The target is a sugar phosphate isomerase from Pseudomonadota.

Target sequence: MHPRVCLHQVAFMAEPTAAFVAFCRDIEVGHCTLVTPKLGQPGELEAARSALAETGVKAGCINHPFAMRPDLERDSGDATAGLLQAIDMAADLGAPSIYLVTGGRGGLSWEAAAARFADLIAPCREAAQKKGVALLVENASALNVDIHIAHTLPDTTRLARVAGIGVCIDIQPCWMEAGLRENIAAAMPLTGLVQVSDYVLGDRTAPNRAVPGDGAVPLERIIGDILELGYGGLFDLELVGPRIEEEGARAASERAADYLSNLLTKLGA

Starting nanobody, numbered sequentially along its chain: QLQLVESGGGLVQAGGSMRLSCAASRNTYDMEVGWHRQAPGKQRELVAKITWSSTSYADSVKGRFTISRDNTKNTVYLQMNSLKVEDTAVYYCAAFDFFKIKDYWGQGTQVTVSS

The two are predicted to dock like this:
């Protein structure tokens, strides 16, 4: 198993975090992404810490929802407080980064929403820096405008600069962009995580992630470009949606990890 | 799929108390669970919500209503005290999954506050 393969917990939310970490060990995946709503359950943070220590699996990143509900405009400061707690969890688990979905713009212009996001996250930047935790913002599908404002890689890079944080490149929602290599190059100095999944042409569901190799995303070319542009971090398998549920989380994740491991080895990663 | 079933509604006199229950088909600790209400001819409004890290309330119910949960029974409660005629509505339990970006709704339970 290639050491840069990371597995995201999102397909395993019905299981204890310790069981998910043990599964990563069983399929020889050395890194995982854990999620704060799950870690916030009584006993889950302590169990995760123990499982990571016992298995040698590392927390490669933490996924945290920010101002998703209601949105950036109407947030009362709860998003800031929640992220401060997530930073403490990340530091406790030794995770080097947290990646975010921002929250929707409400009635604000994009520029006003970006400024609002920057204001809300400013105390969190200071706290994260003191604890050695990087904050990242991801790109997400334009279908999710009610919960996020960064839907292209250029807009995500612009938002990251406005907010003074890094980027998580999610390949599946941006693979079709014109000038994709140039967009990746522009994001690369800020990039702390890359996420990998696939998309089957004609799938109109949401979420609609597919196992790498099952769809139309040219993953060999895109990951090759990412590596050539100097990315040295993890490749995180975020597998969510009806296709993943139908195959089963364990079977889909093992198949996805094997594909990505073989691809990274082929590309000289 | 998540199923939500509300219970505990009915008729109560003004100044009285009532507890609503929302039974879930699985653990919802990782979700936002909320109570909404819709009075006749009015829009549905959020009354109270609970997440893994916080609770919040509409201004109209602060100090009178308390949201809580029992994760061993997969149940979220709304304790309603000092009830007013204006609290008369159908009360709905809802859950939001942060990762699937999906809302789940119960069928609702009627609360009628008589003077």
């Amino acid at each position: 198993m290639h050491p840069r393969v990371c597995l995201h917990q999102v397909a395993f939310m019905a299981e204890p975090t310790a069981a998910f970490v043990a599964f990563c060990r069983d399929i020889e995946v050395g890194h995982c992404t854990l999620v704060t709503p799950k870690l916030g359950q009584p006993g889950e943070l302590e169990a995760a810490r123990s499982a990571l220590a016992e298995t040698g699996v590392k927390a490669g990143c933490i996924n945290h929802p920010f101002a998703m509900r209601p949105d950036l405009e109407r947030d009362s400061g709860d998003a800031t407080a929640g992220l401060l707690q997530a930073i403490d969890m990340a530091a406790d688990l030794g995770a080097p980064s947290i990646y975010l979905v921002t929250g929707g713009r409400g009635g604000l212009s994009w520029e006003a929403a970006a400024a609002r996001f920057a204001d809300l996250i400013a105390p969190c930047r200071e706290a994260a820096q003191k604890k050695g935790v990087a904050l990242l913002v991801e790109n997400a599908s334009a279908l999710n405008v009610d919960i996020h404002i960064a839907h292209t890689l250029p807009d995500t890079t612009r938002l990251a600069r406005v907010a003074g944080i890094g980027v998580c490149i999610d390949i599946q929602p941006c693979w079709m962009e014109a000038g994709l290599r140039e967009n990746i190059a522009a994001a690369m100095p800020l990039t702390g995580l890359v996420q990998v999944s696939d998309y089957v042409l004609g799938d109109r569901t949401a979420p609609n992630r597919a196992v790498p190799g099952d769809g139309a995303v040219p993953l060999e070319r895109i990951i090759g470009d990412i590596l050539e542009l100097g990315y040295g971090g993890l490749f995180d398998l975020e597998l969510v949606g009806p296709r993943i549920e139908e195959e089963g989380a364990r079977a889909a994740s093992e198949r996805a990890a094997d594909y990505l491991s073989n691809l990274l080895t082929k590309l000289g990663a | 799929q998540l199923q939500l079933v509300e219970s505990g509604g009915g008729l109560v006199q003004a100044g009285g108390s009532m507890r609503l229950s929302c039974a879930a088909s699985r653990n919802t600790y990782d979700m936002e669970v909320g109570w909404h209400r819709q009075a006749p001819g009015k829009q549905r409004e959020l009354v109270a919500k609970i997440t893994w890290s916080s609770t919040s309330y509409a201004d109209s119910v602060k100090g009178r209503f308390t949201i809580s949960r029992d994760n061993t029974k997969n149940t979220v409660y709304l304790q309603m005290n000092s009830l007013k005629v204006e609290d008369t509505a159908v009360y709905y339990c809802a859950a939001f999954d942060f990762f699937k970006i999906k809302d789940y709704w119960g069928q609702g339970t009627q609360v009628t506050v008589s003077s």

All structures and binding effects described here are computed predictions rather than measurements.

Problem. Each step alters the best design so far, called the reference, which is initially the starting nanobody. In the binder's CDR2, Trp52 rests against target Thr36, Pro37 and His64. Is W52T expected to increase affinity?

Solution. No, a large decrease is expected. The variant cannot be placed reliably on the target, so its contacts are unknown. Threonine is probably too small to cover the surface the indole covers.

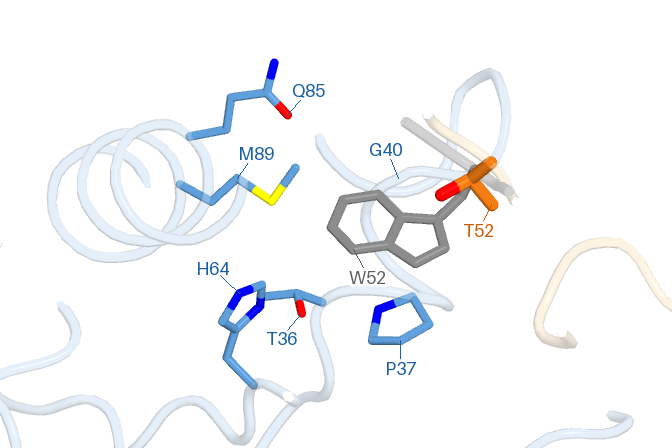
W52T with target Thr36, Pro37 and His64, showing the old side chain in gray, the new one in orange and target residues in blue. In every panel, a dashed line is a polar contact in that particular model; only those that persist from model to model count as bonds in the text.

Problem. Binder Phe96, in CDR3, lies against target Arg69. In which direction does F96D push predicted binding?

Solution. Sharply downward, and no dependable binding geometry emerges. Although aspartate could in principle pair with arginine, this site seems to prefer a broad ring to a small charged group.

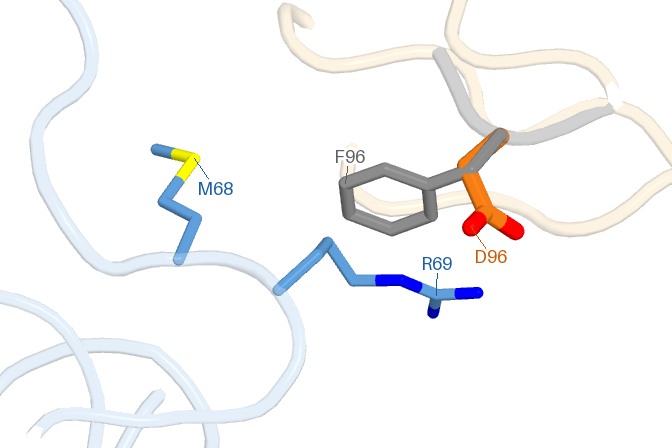
F96D, overlaid on the reference pose, with target Met68 and Arg69.

Problem. Binder Tyr29, in CDR1, contacts target Gln41 and Pro42. What would you expect Y29L to do to binding strength?

Solution. Probably weaken it. Leu29 touches Gln41 and makes a backbone hydrogen bond to it, but loses Pro42. Binder Asp30 also loses target Pro37, while binder Phe96 gains target Met68. The losses may outweigh the gains.

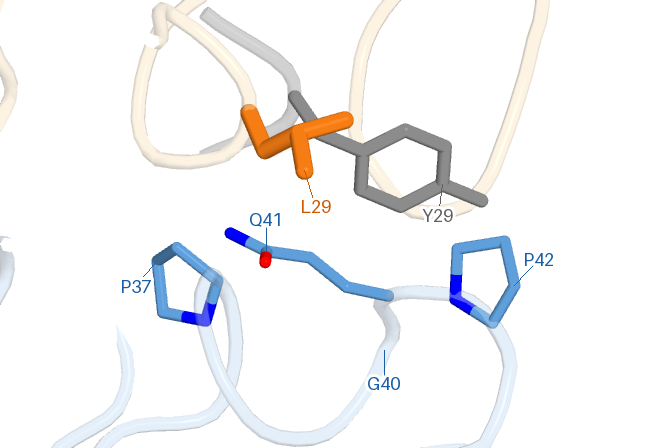
Y29L with target Gln41 and Pro42.

Problem. Binder Asn27, in CDR1, only grazes target Gln41. Does N27L make the modelled association less stable?

Solution. Yes, much less stable, leaving the binder's placement uncertain. So faint a contact does not explain this, though asparagine might help shape the loop.

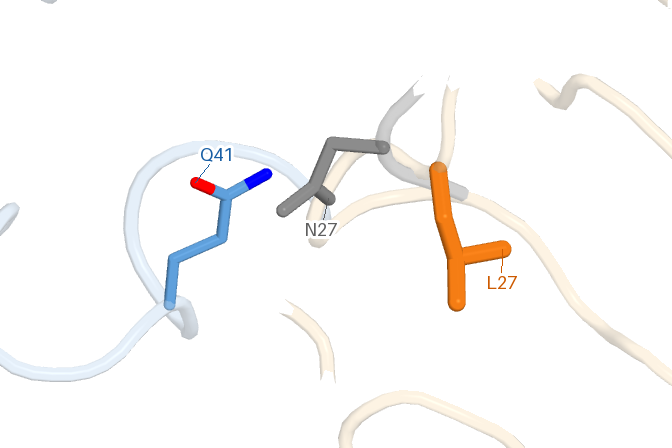
N27L, overlaid on the reference pose, with target Gln41.

Problem. F96I puts a branched aliphatic side chain where the binder's ring meets target Arg69. Does it reduce predicted binding?

Solution. Yes, greatly, and the complex cannot be modelled with confidence. Since isoleucine and aspartate both fare badly, the likely requirement is a flat aromatic face beside the arginine, which hydrophobicity alone cannot supply.

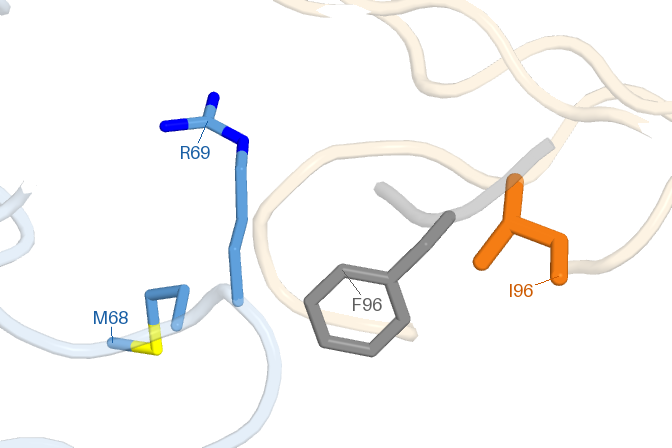
F96I with target Met68 and Arg69.

Problem. Binder Phe99, in CDR3, sits among target Val10, Met13, Val35 and Pro37. Should the F99L variant bind worse than the reference?

Solution. Yes, it is predicted to bind worse. Leu99 keeps Val10, Met13 and Val35 but misses Pro37, suggesting that it suits this hydrophobic pocket without quite filling it.

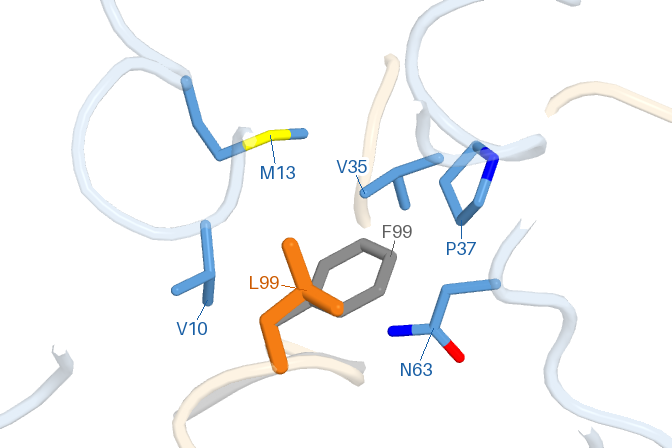
F99L with target Val10, Met13, Val35 and Pro37.

Problem. F99S puts a small polar binder residue in the same target pocket. Is it expected to increase affinity?

Solution. No, a large decrease is expected. Ser99 merely brushes target Val10, Met13 and Val240. Binder Phe96 and Phe98 pick up target Met68 and Pro37 respectively, but apparently cannot compensate for the vacated pocket.

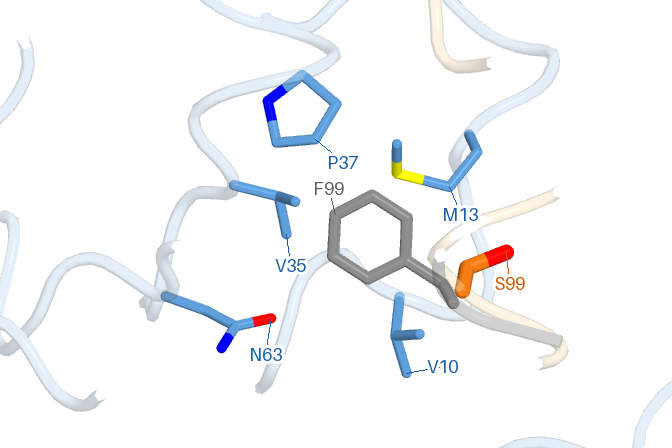
F99S with target Val10, Met13, Val35 and Pro37.

Problem. Y29H exchanges the binder's tyrosine, beside target Gln41 and Pro42, for a smaller ring. Which way does it push binding?

Solution. Neither way, as predicted binding stays about level. His29 retains only Gln41, which suggests that the Pro42 contact is dispensable and cannot alone explain the leucine result.

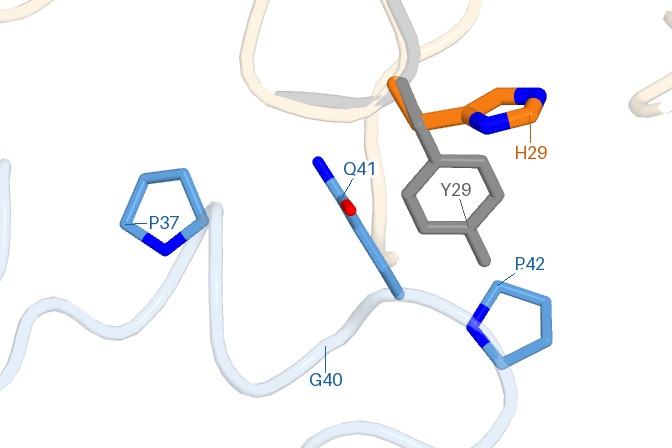
Y29H with target Gln41 and Pro42.

Problem. Y29W instead gives the binder a larger ring beside target Gln41 and Pro42. What effect on binding would you expect, if any?

Solution. Probably next to none. Trp29 keeps both contacts and adds target Gly40, hydrogen bonding to its backbone. These extra contacts bring no evident benefit, and the reference keeps tyrosine.

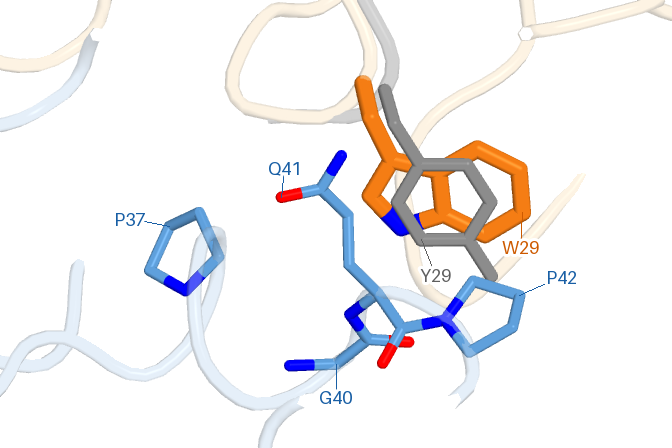
Y29W with target Gly40, Gln41 and Pro42.

Problem. W52Y replaces the binder's indole, against target Thr36, Pro37 and His64, with a phenol. Does the association become less stable?

Solution. No, computed stability is about the same, and the reference stands. Tyr52 loses His64 but still covers Thr36 and Pro37. Taken with the threonine result, this suggests that an aromatic ring over these helix residues is what matters.

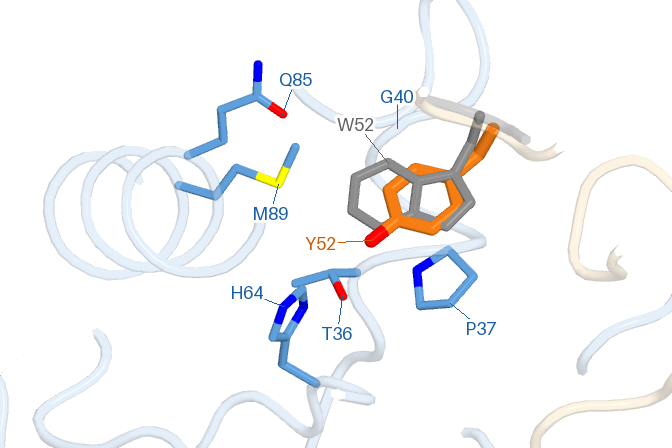
W52Y with target Thr36, Pro37 and His64.

Problem. Y29S removes the binder ring that touches target Gln41 and Pro42, leaving a short hydroxyl side chain. Does it reduce binding?

Solution. No, predicted binding increases, and Y29S enters the reference. Ser29 touches Gln41 and hydrogen bonds to it. Elsewhere, binder Trp52 gains target Pro65, binder Phe96 gains target Met68, and binder Ser53 hydrogen bonds to target Gln85, although binder Glu32 loses its salt bridge with target Arg69. A small polar residue may suit the glutamine's amide while letting the binder settle more favorably than leucine or the rings allow.

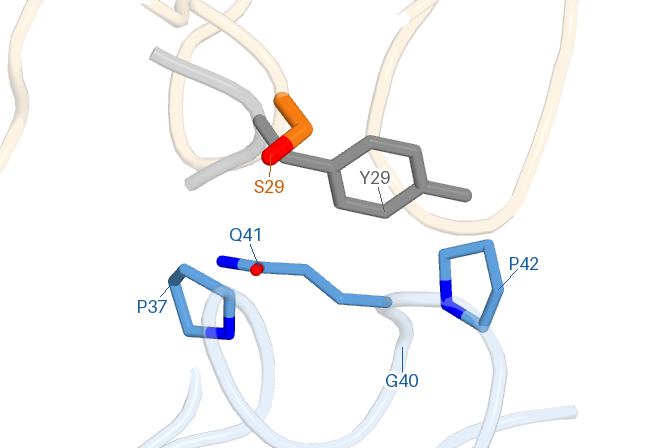
Y29S with target Gln41 and Pro42.

Problem. Binder Ser53, in CDR2, now hydrogen bonds to Gln85 on a target helix. Should the S53L variant bind worse than the reference?

Solution. No, it is predicted to bind better, and S53L is carried forward. Leu53 lies along target Gly82, Gln85 and Met89, with a backbone hydrogen bond to Gln85. Binder Trp52 also gains a hydrogen bond to target Thr36. Covering this partly nonpolar helix face probably repays the loss of the hydroxyl.

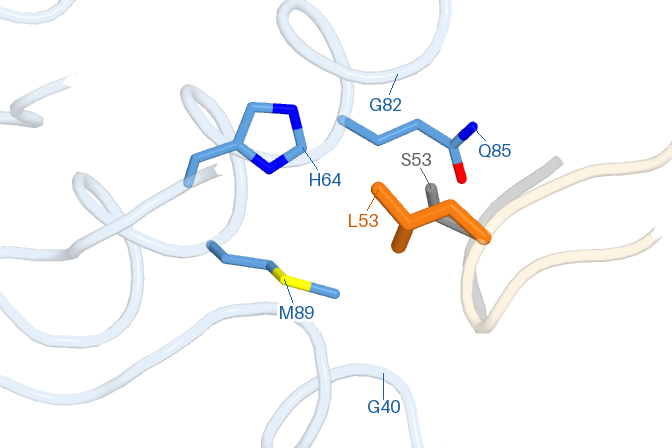
S53L with target Gly82, Gln85 and Met89.

Problem. Binder Lys49, in CDR2, hydrogen bonds to the backbone of target Arg69. Is K49S expected to raise affinity?

Solution. No, a steep fall is expected. Ser49 makes no lasting contact with the target. Binder Ser56 no longer rests against target Asp78, though binder Glu32 gains contact with Arg69. Serine is presumably too short to reach the backbone that lysine holds.

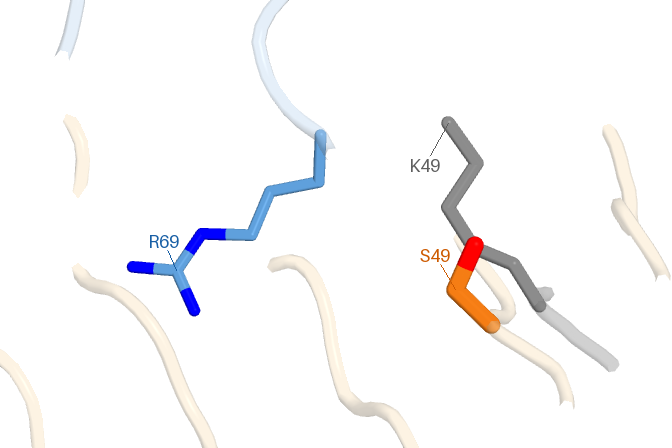
K49S with target Arg69.

Problem. Binder Ser54, in CDR2, makes only glancing contact with target Gln85. In which direction does S54Y move predicted binding?

Solution. Upward, so S54Y joins the reference. Tyr54 spreads over target Asp78, Ala79 and Gly82, and the binder's framework Leu46 gains target Pro70. The small alanine and glycine likely leave an open patch of helix on which a ring can lie.

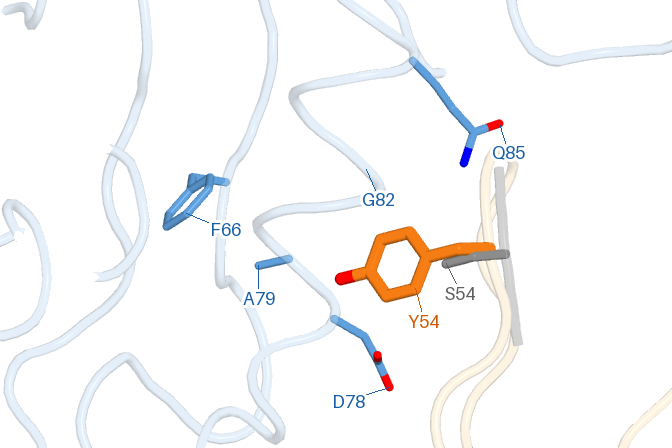
S54Y with target Asp78, Ala79 and Gly82.

Problem. Binder Leu53 contacts target Gly82, Gln85 and Met89. What would you expect L53W to do to binding strength?

Solution. Probably weaken it greatly. Trp53 keeps those partners, hydrogen bonds to Gln85 and reaches target Thr36 and His64. However, binder Trp52 loses its hydrogen bond to Thr36, and binder Asp30 and Tyr54 lose target Pro37 and Ala79 respectively. The bulky ring seems to gain contacts at the expense of the surrounding fit.

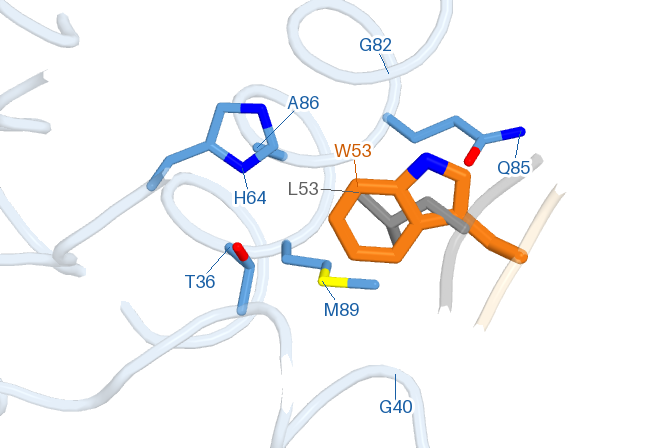
L53W with target Thr36, His64, Gly82, Gln85 and Met89.

Problem. L53Y places tyrosine where the binder's leucine meets target Gly82, Gln85 and Met89. Does this change destabilize the modelled complex?

Solution. Yes, severely. Tyr53 touches target Thr36, His64, Gln85 and Met89 but leaves Gly82. Binder Trp52 again loses its hydrogen bond, while binder Asp30 and Leu46 lose target Pro37 and Pro70 respectively. Large rings here appear to disturb how the binder sits.

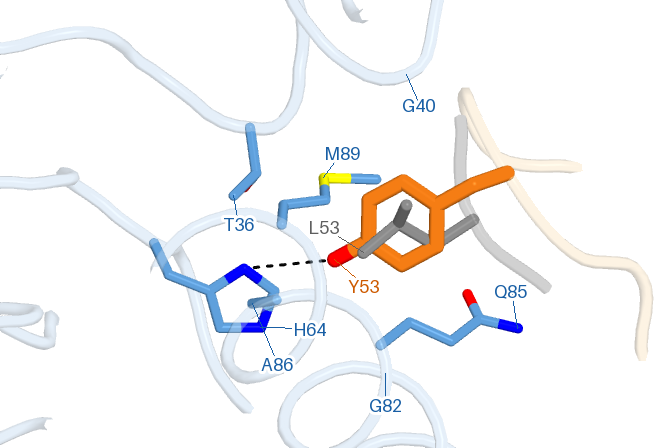
L53Y with target Thr36, His64, Gln85 and Met89.

Problem. In the reference, binder Lys100 of CDR3 only skims target Pro207. Does K100F reduce binding?

Solution. No, predicted binding holds about steady, and the change is not adopted. Phe100 contacts target Pro207, Val240 and Glu245. Any gain in nonpolar contact may be offset by removing a positive charge near the glutamate.

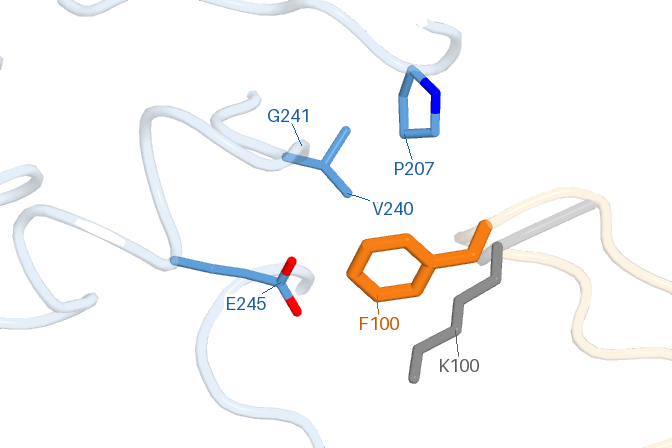
K100F with target Pro207, Val240 and Glu245.

The best design overall carries Y29S, S53L and S54Y. It is predicted to bind far better than the starting nanobody, and its interface is modelled with confidence.

Final sequence: QLQLVESGGGLVQAGGSMRLSCAASRNTSDMEVGWHRQAPGKQRELVAKITWLYTSYADSVKGRFTISRDNTKNTVYLQMNSLKVEDTAVYYCAAFDFFKIKDYWGQGTQVTVSS

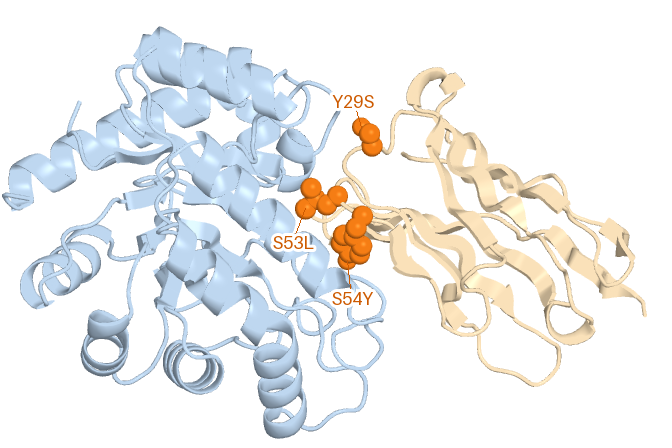
The final complex, with the target pale blue, the binder pale orange and the side chains that differ from the start as orange spheres.

Against this target, the predictions favor aromatic anchors on the binder: tryptophan or tyrosine at 52 over target Thr36 and Pro37, Phe96 beside target Arg69, and Phe99 in the pocket of target Val10, Met13, Val35 and Pro37. Along the target helix bearing Asp78 to Met89, they favor a medium hydrophobic side chain, leucine, at binder position 53 and tyrosine at 54. The preferred polar contacts are a short Ser29 to target Gln41 and a long Lys49 to the backbone of target Arg69. Binder Asn27 also appears worth keeping despite its slight contact.

The predictions disfavor removing the rings at binder positions 52, 96 and 99, shortening Lys49, placing leucine at 27 or 29, and putting large aromatics at 53. Extra contacts alone, as with binder Trp29 or Phe100, bring no predicted gain.